# Reading an Interface: A Minibinder Against a DUF2283 Protein

A tyrosine lies among the strands of our target, a DUF2283 domain-containing protein from Chloroflexota, offering both a ring to lean on and a hydroxyl to hydrogen-bond with. Hydrophobic and acidic side chains share the site.

Target sequence: MGKMTQVFYDTEGDVLYLSIGEPRPAVSQELGDDVLLRVDPETGDIVGLTVLNLSSRFGSVQLPQSLPVEMDLRKLA

Starting minibinder, 85 residues: GSLSREERIRLAVEEVASLRGSYIDLYNSRHLAQVVFKRLKKYGLNPRDYAEIAVFVMKKNGVPVAEERFEDLLREIEKLVKKAQ

Modelled complex:
């Protein structure tokens, strides 16, 4: 059974979180450009993504943003 | 405002007392510094005050504070303050 992906924008901290399943403490692997990969310290599995300074990436000119990750998306069920 | 610096620090500490490590990597100085600074910049504190509050969040969550951690947090906060100018 797949896990529900959660997206949470902490507007006060200006941080976007993507979590594969319920969020839990994880270690960060810094990928550059304010992007952190959330990694389970026990398994090494990728459990999410953290994007710092989210709003500064979009400014007053709306341009596509590149993230230094590749993703495979599968729908549940 | 008319609030003293001491009162602003007290309010700032209260505001972040509930932060937990489920989303925030309390071991990553860039992450923690940003969350602390962005949330608390409205209180107009000094960079060292923000770094001390970040250490408070670590301690409240049982995260050991390594010898150089305060200076790492201060450095990240100073970067954020400079970008905000």
């Amino acid at each position: 059974m797949g896990k529900m992906t959660q997206v949470f924008y902490d507007t006060e901290g200006d941080v976007l979180y993507l979590s594969i399943g319920e969020p839990r403490p994880a270690v960060s692997q810094e990928l550059g450009d304010d992007v952190l990969l959330r990694v389970d310290p026990e398994t090494g599995d990728i459990v999410g993504l953290t994007v710092l300074n989210l709003s500064s990436r979009f400014g007053s000119v709306q341009l596509p943003q590149s993230l230094p990750v590749e993703m495979d998306l599968r729908k549940l069920a | 405002g008319s609030l003293s610096r001491e009162e602003r620090i007290r309010l700032a500490v209260e505001e972040v007392a509930s932060l937990r490590g489920s989303y925030i990597d309390l071991y990553n100085s860039r992450h923690l510094a940003q969350v602390v600074f962005k949330r608390l910049k409205k209180y107009g504190l000094n960079p060292r005050d923000y770094a001390e509050i970040a250490v408070f969040v670590m301690k409240k969550n049982g995260v050991p504070v390594a010898e150089e951690r305060f200076e790492d947090l201060l450095r990240e906060i100073e970067k954020l303050v400079k970008k905000a100018q």

Every structure and outcome here expresses a computational prediction, and none comes from an experiment. Each variant is compared with its parent sequence, the best design up to that point.

## 1. N28M and Q34I

Would N28M with Q34I strengthen the binder's grip? No, the predicted grip weakens. In a binder loop, Met28 reaches target Leu36 but gives up a hydrogen bond to target Glu30. On the binder's second helix, Ile34 still touches target Leu52 but cannot reproduce glutamine's hydrogen bonds to Gly13, Asp14 and Asn53. Either loss could matter.

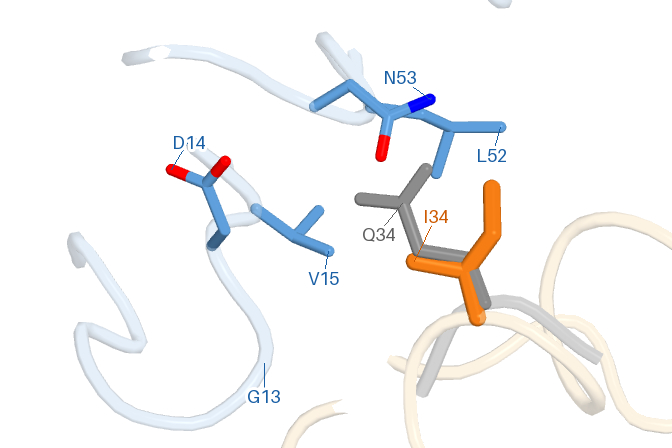
Q34I beside target Gly13, Asp14, Leu52 and Asn53, with the old side chain gray, the new one orange and target residues blue. Throughout, dashed lines are the polar contacts of just the one model drawn; the discussion ignores those that don't recur across predictions.

## 2. E15P

Is complex formation favored or disfavored by E15P? Neither, as modelled, so the parent sequence stays. Glu15, on the binder's first helix, sits near the similarly negative target Glu12. Proline removes that repulsion but makes no lasting contact, and its poor fit in helices may offset any benefit.

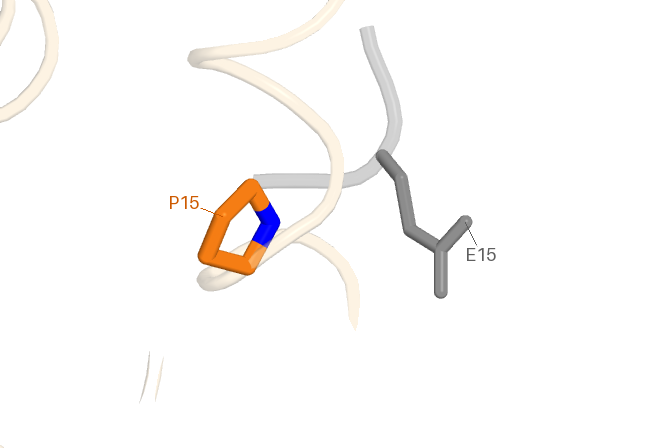
E15P, with the old binder overlaid on the new pose and no target residue near enough to draw.

## 3. R39A

May I ask whether R39A is bad news for binding? Yes, the prediction says it is. Arg39, on the binder's second helix, forms salt bridges with target Asp10 and Glu12. Short, uncharged alanine only grazes Glu12, suggesting that those charge pairs help hold the complex together.

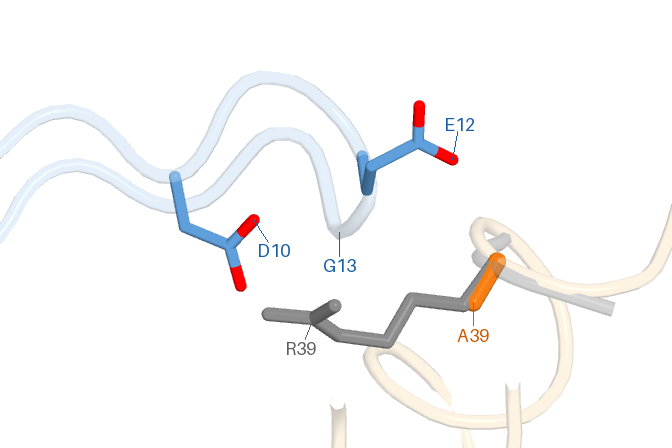
R39A beside target Asp10, Glu12 and Gly13.

## 4. H31W and K83H

Is H31W with K83H likely to strengthen binding? No, it is expected to weaken it. On the binder's second helix, Trp31 keeps histidine's hydrogen bond to target Tyr17 but loses Leu36, and neighboring contacts shift, perhaps to accommodate the larger ring. The binder's fourth helix also loses Lys83's faint contact with target Asn53, so blame cannot be assigned.

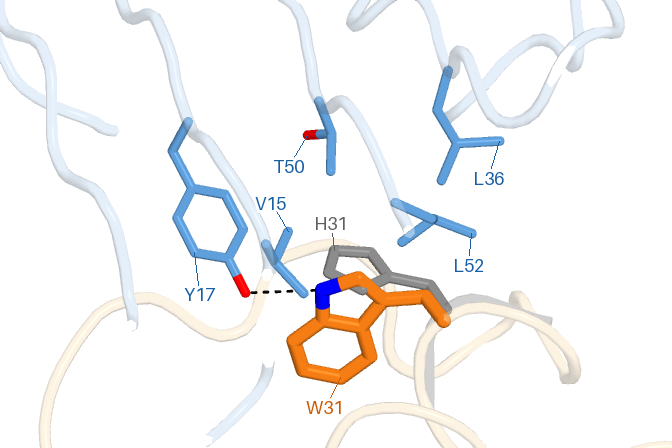
H31W beside target Tyr17, Leu36 and Leu52.

## 5. N28S and Q34N

Does the variant with N28S and Q34N enhance binding? No, predicted binding falls sharply. The binder cannot be placed reliably, leaving no new contacts to inspect. Both side chains become shorter, and may no longer reach their hydrogen-bond partners on the target: Glu30 for the first, and Gly13, Asp14 and Asn53 for the second.

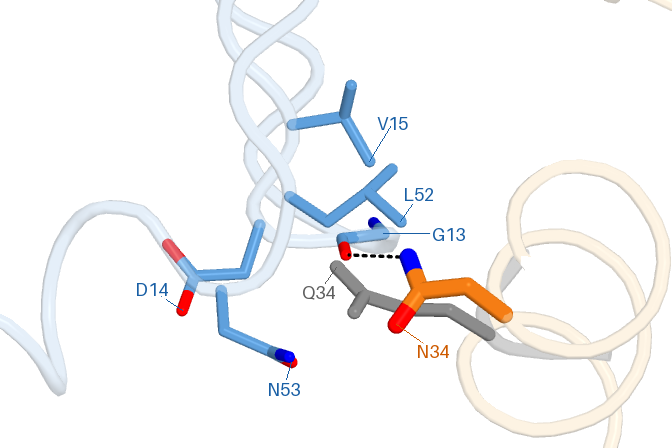
Q34N beside target Gly13, Asp14 and Asn53.

## 6. Q34M and K83N

True or false: the variant with Q34M and K83N binds less tightly than the parent sequence? True, by a wide computed margin. Its position on the target is uncertain. Binder Lys83 only brushes target Asn53 in the parent, so losing Gln34's hydrogen-bonding amide is the likelier cause, though this pair cannot establish that.

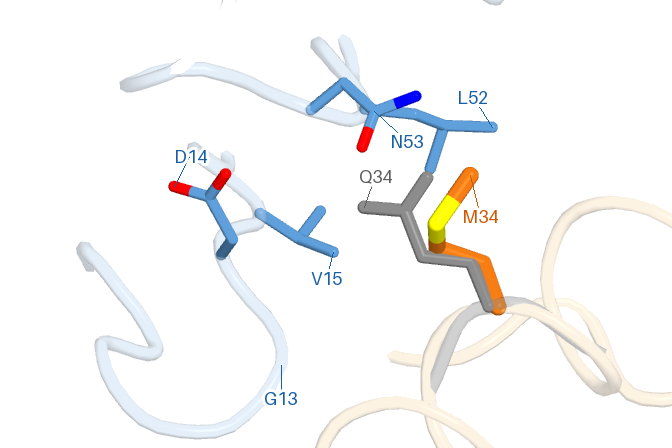
Q34M beside target Gly13, Leu52 and Asn53.

## 7. Y23F and R30Y

Would Y23F with R30Y tighten the grip? No, the modelled grip loosens. In the binder's loop, Phe23 preserves the packing against target Phe8, Tyr17 and Pro23. On its second helix, Tyr30 trades salt bridges with target Glu30 and Asp34 for packing and a hydrogen bond to Asp34. Binder Arg39 also loses its bridge to target Glu12. Lost charge pairing is plausible, but neither substitution is isolated.

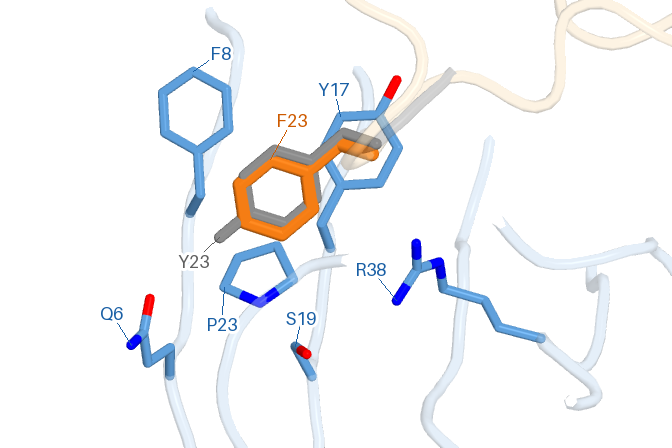
Y23F beside target Phe8, Tyr17 and Pro23.

## 8. Y23W

Does Y23W favor or disfavor the complex? The prediction favors it, and this variant becomes the parent sequence. Binder Trp23 retains target Phe8, Tyr17 and Pro23, extends to Ser19 and adds a backbone hydrogen bond to Arg38. Its broader ring probably covers this largely hydrophobic patch more fully.

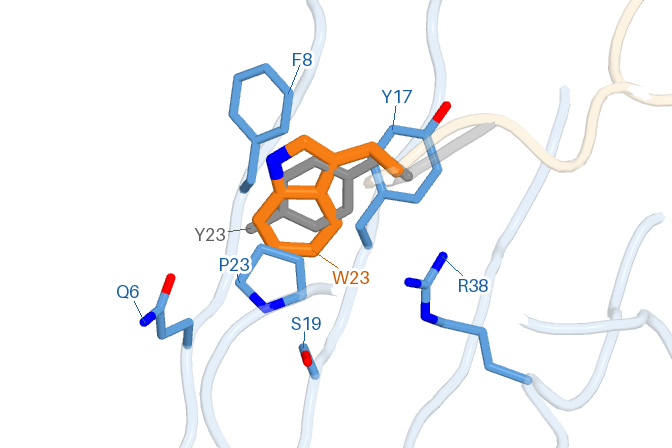
Y23W beside target Phe8, Tyr17, Ser19, Pro23 and Arg38.

## 9. W23L and R30E

Is W23L with R30E bad news for the binder? Yes, very bad news for predicted binding. Binder Leu23 no longer reaches target Ser19. At binder position 30, glutamate replaces a salt bridge with a negative charge close to target Glu30 and Asp34. Reduced coverage and repulsion may both contribute.

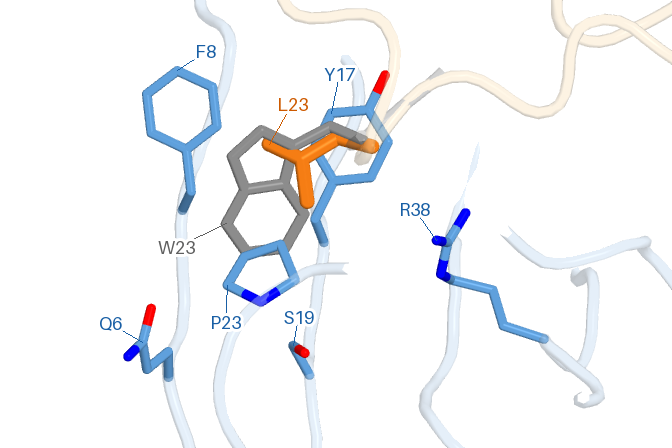
W23L beside target Phe8, Tyr17, Ser19 and Pro23.

## 10. I24M and R39M

Are I24M and R39M likely to strengthen binding? No, computed binding is far weaker, and no dependable arrangement emerges. In the parent, binder loop residue Ile24 hardly meets target Tyr17, whereas Arg39 pairs with target Asp10 and Glu12. Losing that charge would echo R39A, although I24M may share responsibility.

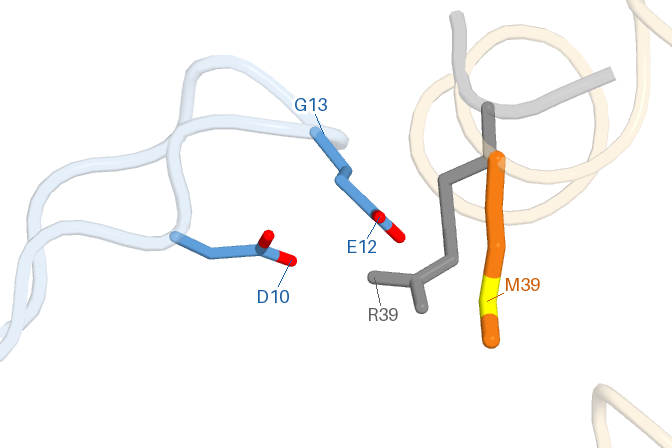
R39M beside target Asp10, Glu12 and Gly13.

## 11. K38Y

Does K38Y enhance binding? No, it reduces predicted binding. On the binder's second helix, Tyr38 still rests against target Gly13 but lacks lysine's salt bridge to Asp14 and hydrogen bond to Asn53. Gains elsewhere, including a bridge from binder Lys83 to target Asp34, apparently fail to compensate.

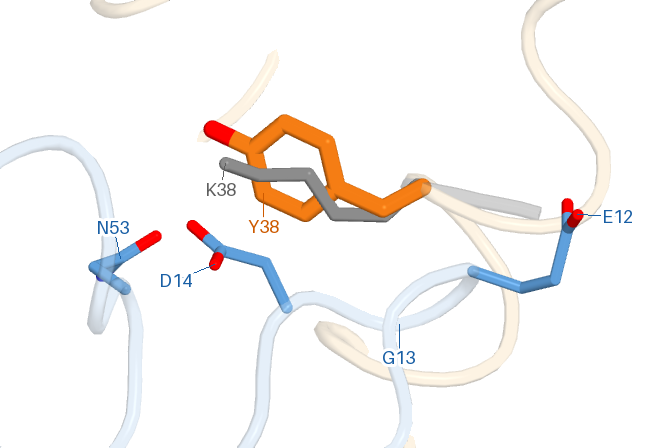
K38Y beside target Gly13, Asp14 and Asn53.

## 12. Q34R

True or false: Q34R loosens binding? True, and greatly so in the prediction, which finds no trustworthy placement. Binder Gln34 hydrogen-bonds to the backbone of target Gly13, Asp14 and Asn53. Arginine may be too long for that niche, however attractive the nearby acid looks.

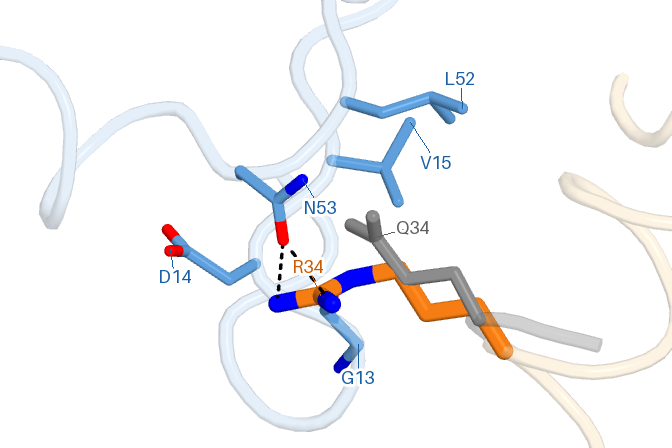
Q34R beside target Gly13, Asp14 and Asn53.

## 13. Q34M

Would Q34M alone strengthen the grip? No, the modelled grip is much weaker. Binder Met34 lies against target Leu52 and Asn53 as glutamine does, but the hydrogen bonds disappear. With similar size and the same packing partners, this comparison points to the importance of a polar tip.

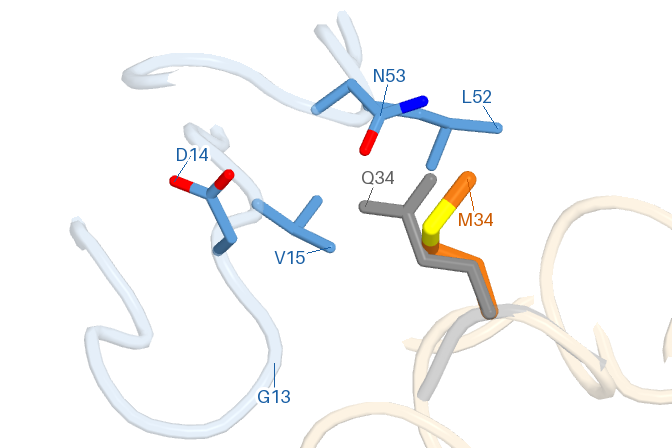
Q34M beside target Gly13, Asp14, Leu52 and Asn53.

## 14. D25N

Is complex formation favored or disfavored by D25N? Strongly disfavored, as computed. Binder loop residue Asp25 hydrogen-bonds to both the backbone and side chain of target Ser28, while Asn25 keeps only the side-chain bond. Exchanging an acceptor oxygen for a donor group probably breaks the backbone link.

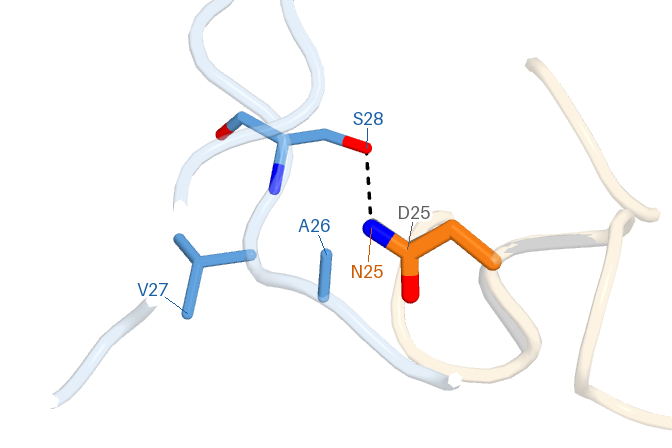
D25N beside target Ala26, Val27 and Ser28.

## 15. W23K

Might W23K be bad news for binding? Yes, predicted binding declines. Binder Lys23 still meets target Phe8, Tyr17 and Pro23 but misses Ser19. A flexible chain seems a poor replacement for a broad ring, even though binder Ser22 gains a backbone hydrogen bond with target Arg24.

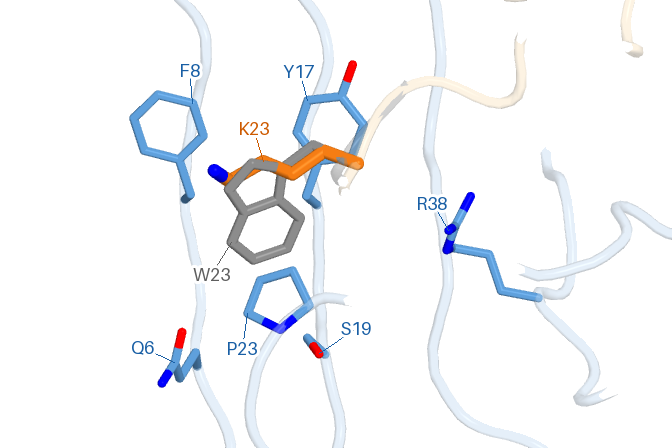
W23K beside target Phe8, Tyr17, Ser19 and Pro23.

## 16. S22I and Q34H

Is S22I with Q34H likely to strengthen binding? Yes, it is expected to, and both substitutions enter the parent sequence. In the binder's loop, Ile22 adds target Pro25 to the existing Pro23 contact, a sensible hydrophobic match. Binder His34 keeps the packing and the hydrogen bond to target Gly13, but drops those to Asp14 and Asn53. Salt bridges to target Glu30 and Asp14 also vanish, so the contacts do not fully explain the gain, and neither substitution can claim it alone.

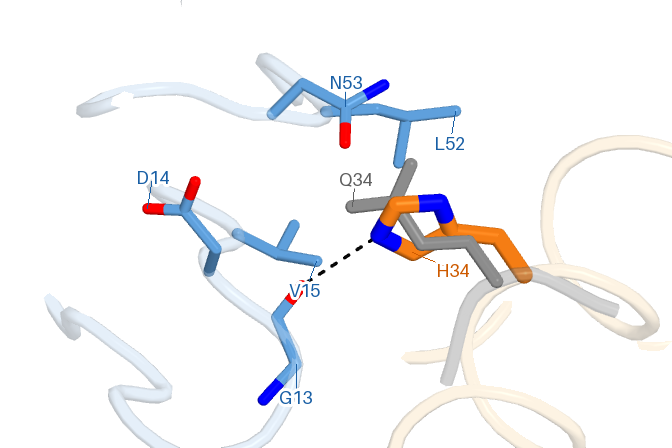
Q34H beside target Gly13, Leu52 and Asn53.

## 17. E15K

Does E15K enhance binding? Yes, it enhances predicted binding and is carried forward. Binder Lys15 turns the repulsion with target Glu12 into a salt bridge. Recall that proline here makes little difference: creating an attraction with a helix-friendly residue appears to achieve more than simply removing the acid.

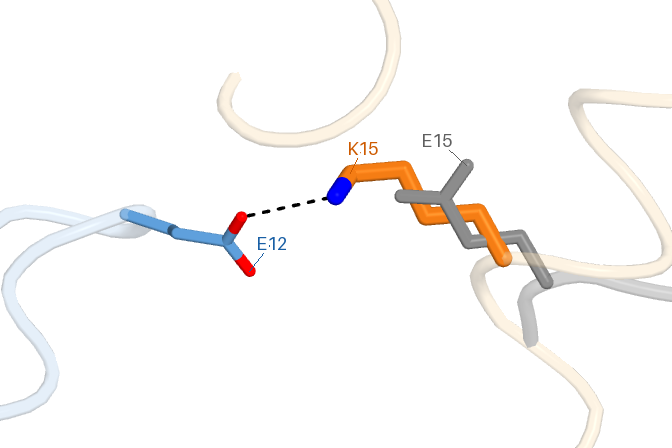
E15K beside target Glu12.

## 18. R30D

True or false: the R30D variant binds less tightly than the parent sequence? True, far less tightly as modelled, so arginine stays. Binder Asp30 forfeits the salt bridge to target Asp34 and puts negative charge near target Glu30, probably turning attraction into repulsion.

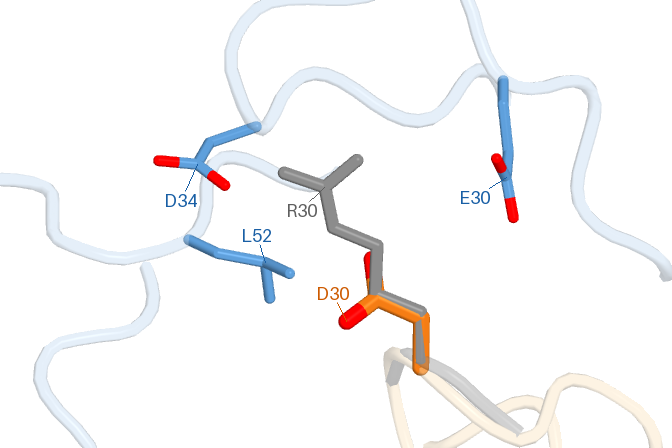
R30D beside target Glu30, Asp34 and Leu52.

## What the target asks of a binder

The best design overall: GSLSREERIRLAVEKVASLRGIWIDLYNSRHLAHVVFKRLKKYGLNPRDYAEIAVFVMKKNGVPVAEERFEDLLREIEKLVKKAQ

It carries E15K, S22I, Y23W and Q34H. Its predicted binding is far better than the starting design's, and its interface is modelled with confidence.

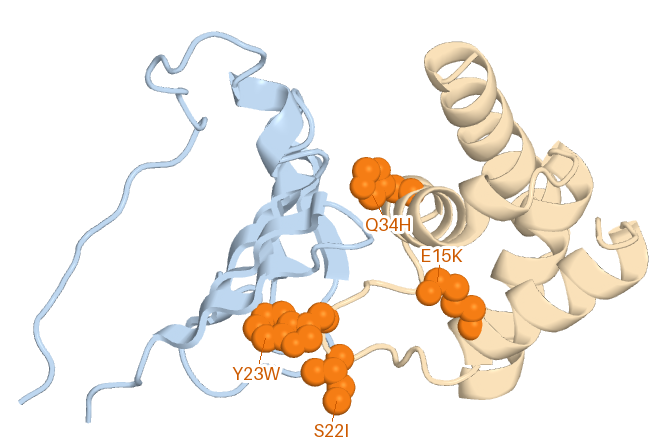
The final complex, with the target pale blue, the binder pale orange and side chains that differ from the start as orange spheres.

In the binder's loop, the predictions favor a broad aromatic, Trp23, over target Phe8, Tyr17, Ser19 and Pro23, and a hydrogen-bond acceptor, Asp25, at target Ser28. They favor hydrophobic Ile22 together with His34, whose polar ring reaches the backbone of target Gly13. Binder Asn28 and His31 supply hydrogen bonds to target Glu30 and Tyr17, though neither is tested alone.

Facing the target's acidic patches, the predictions favor positive side chains at binder positions 15, 30, 38 and 39. They disfavor an acid at binder position 30, a nonaromatic residue at 23, asparagine at 25, and methionine or arginine at 34. In these models, extra packing serves best when the binder also keeps its hydrogen-bonded hold on the target's backbone.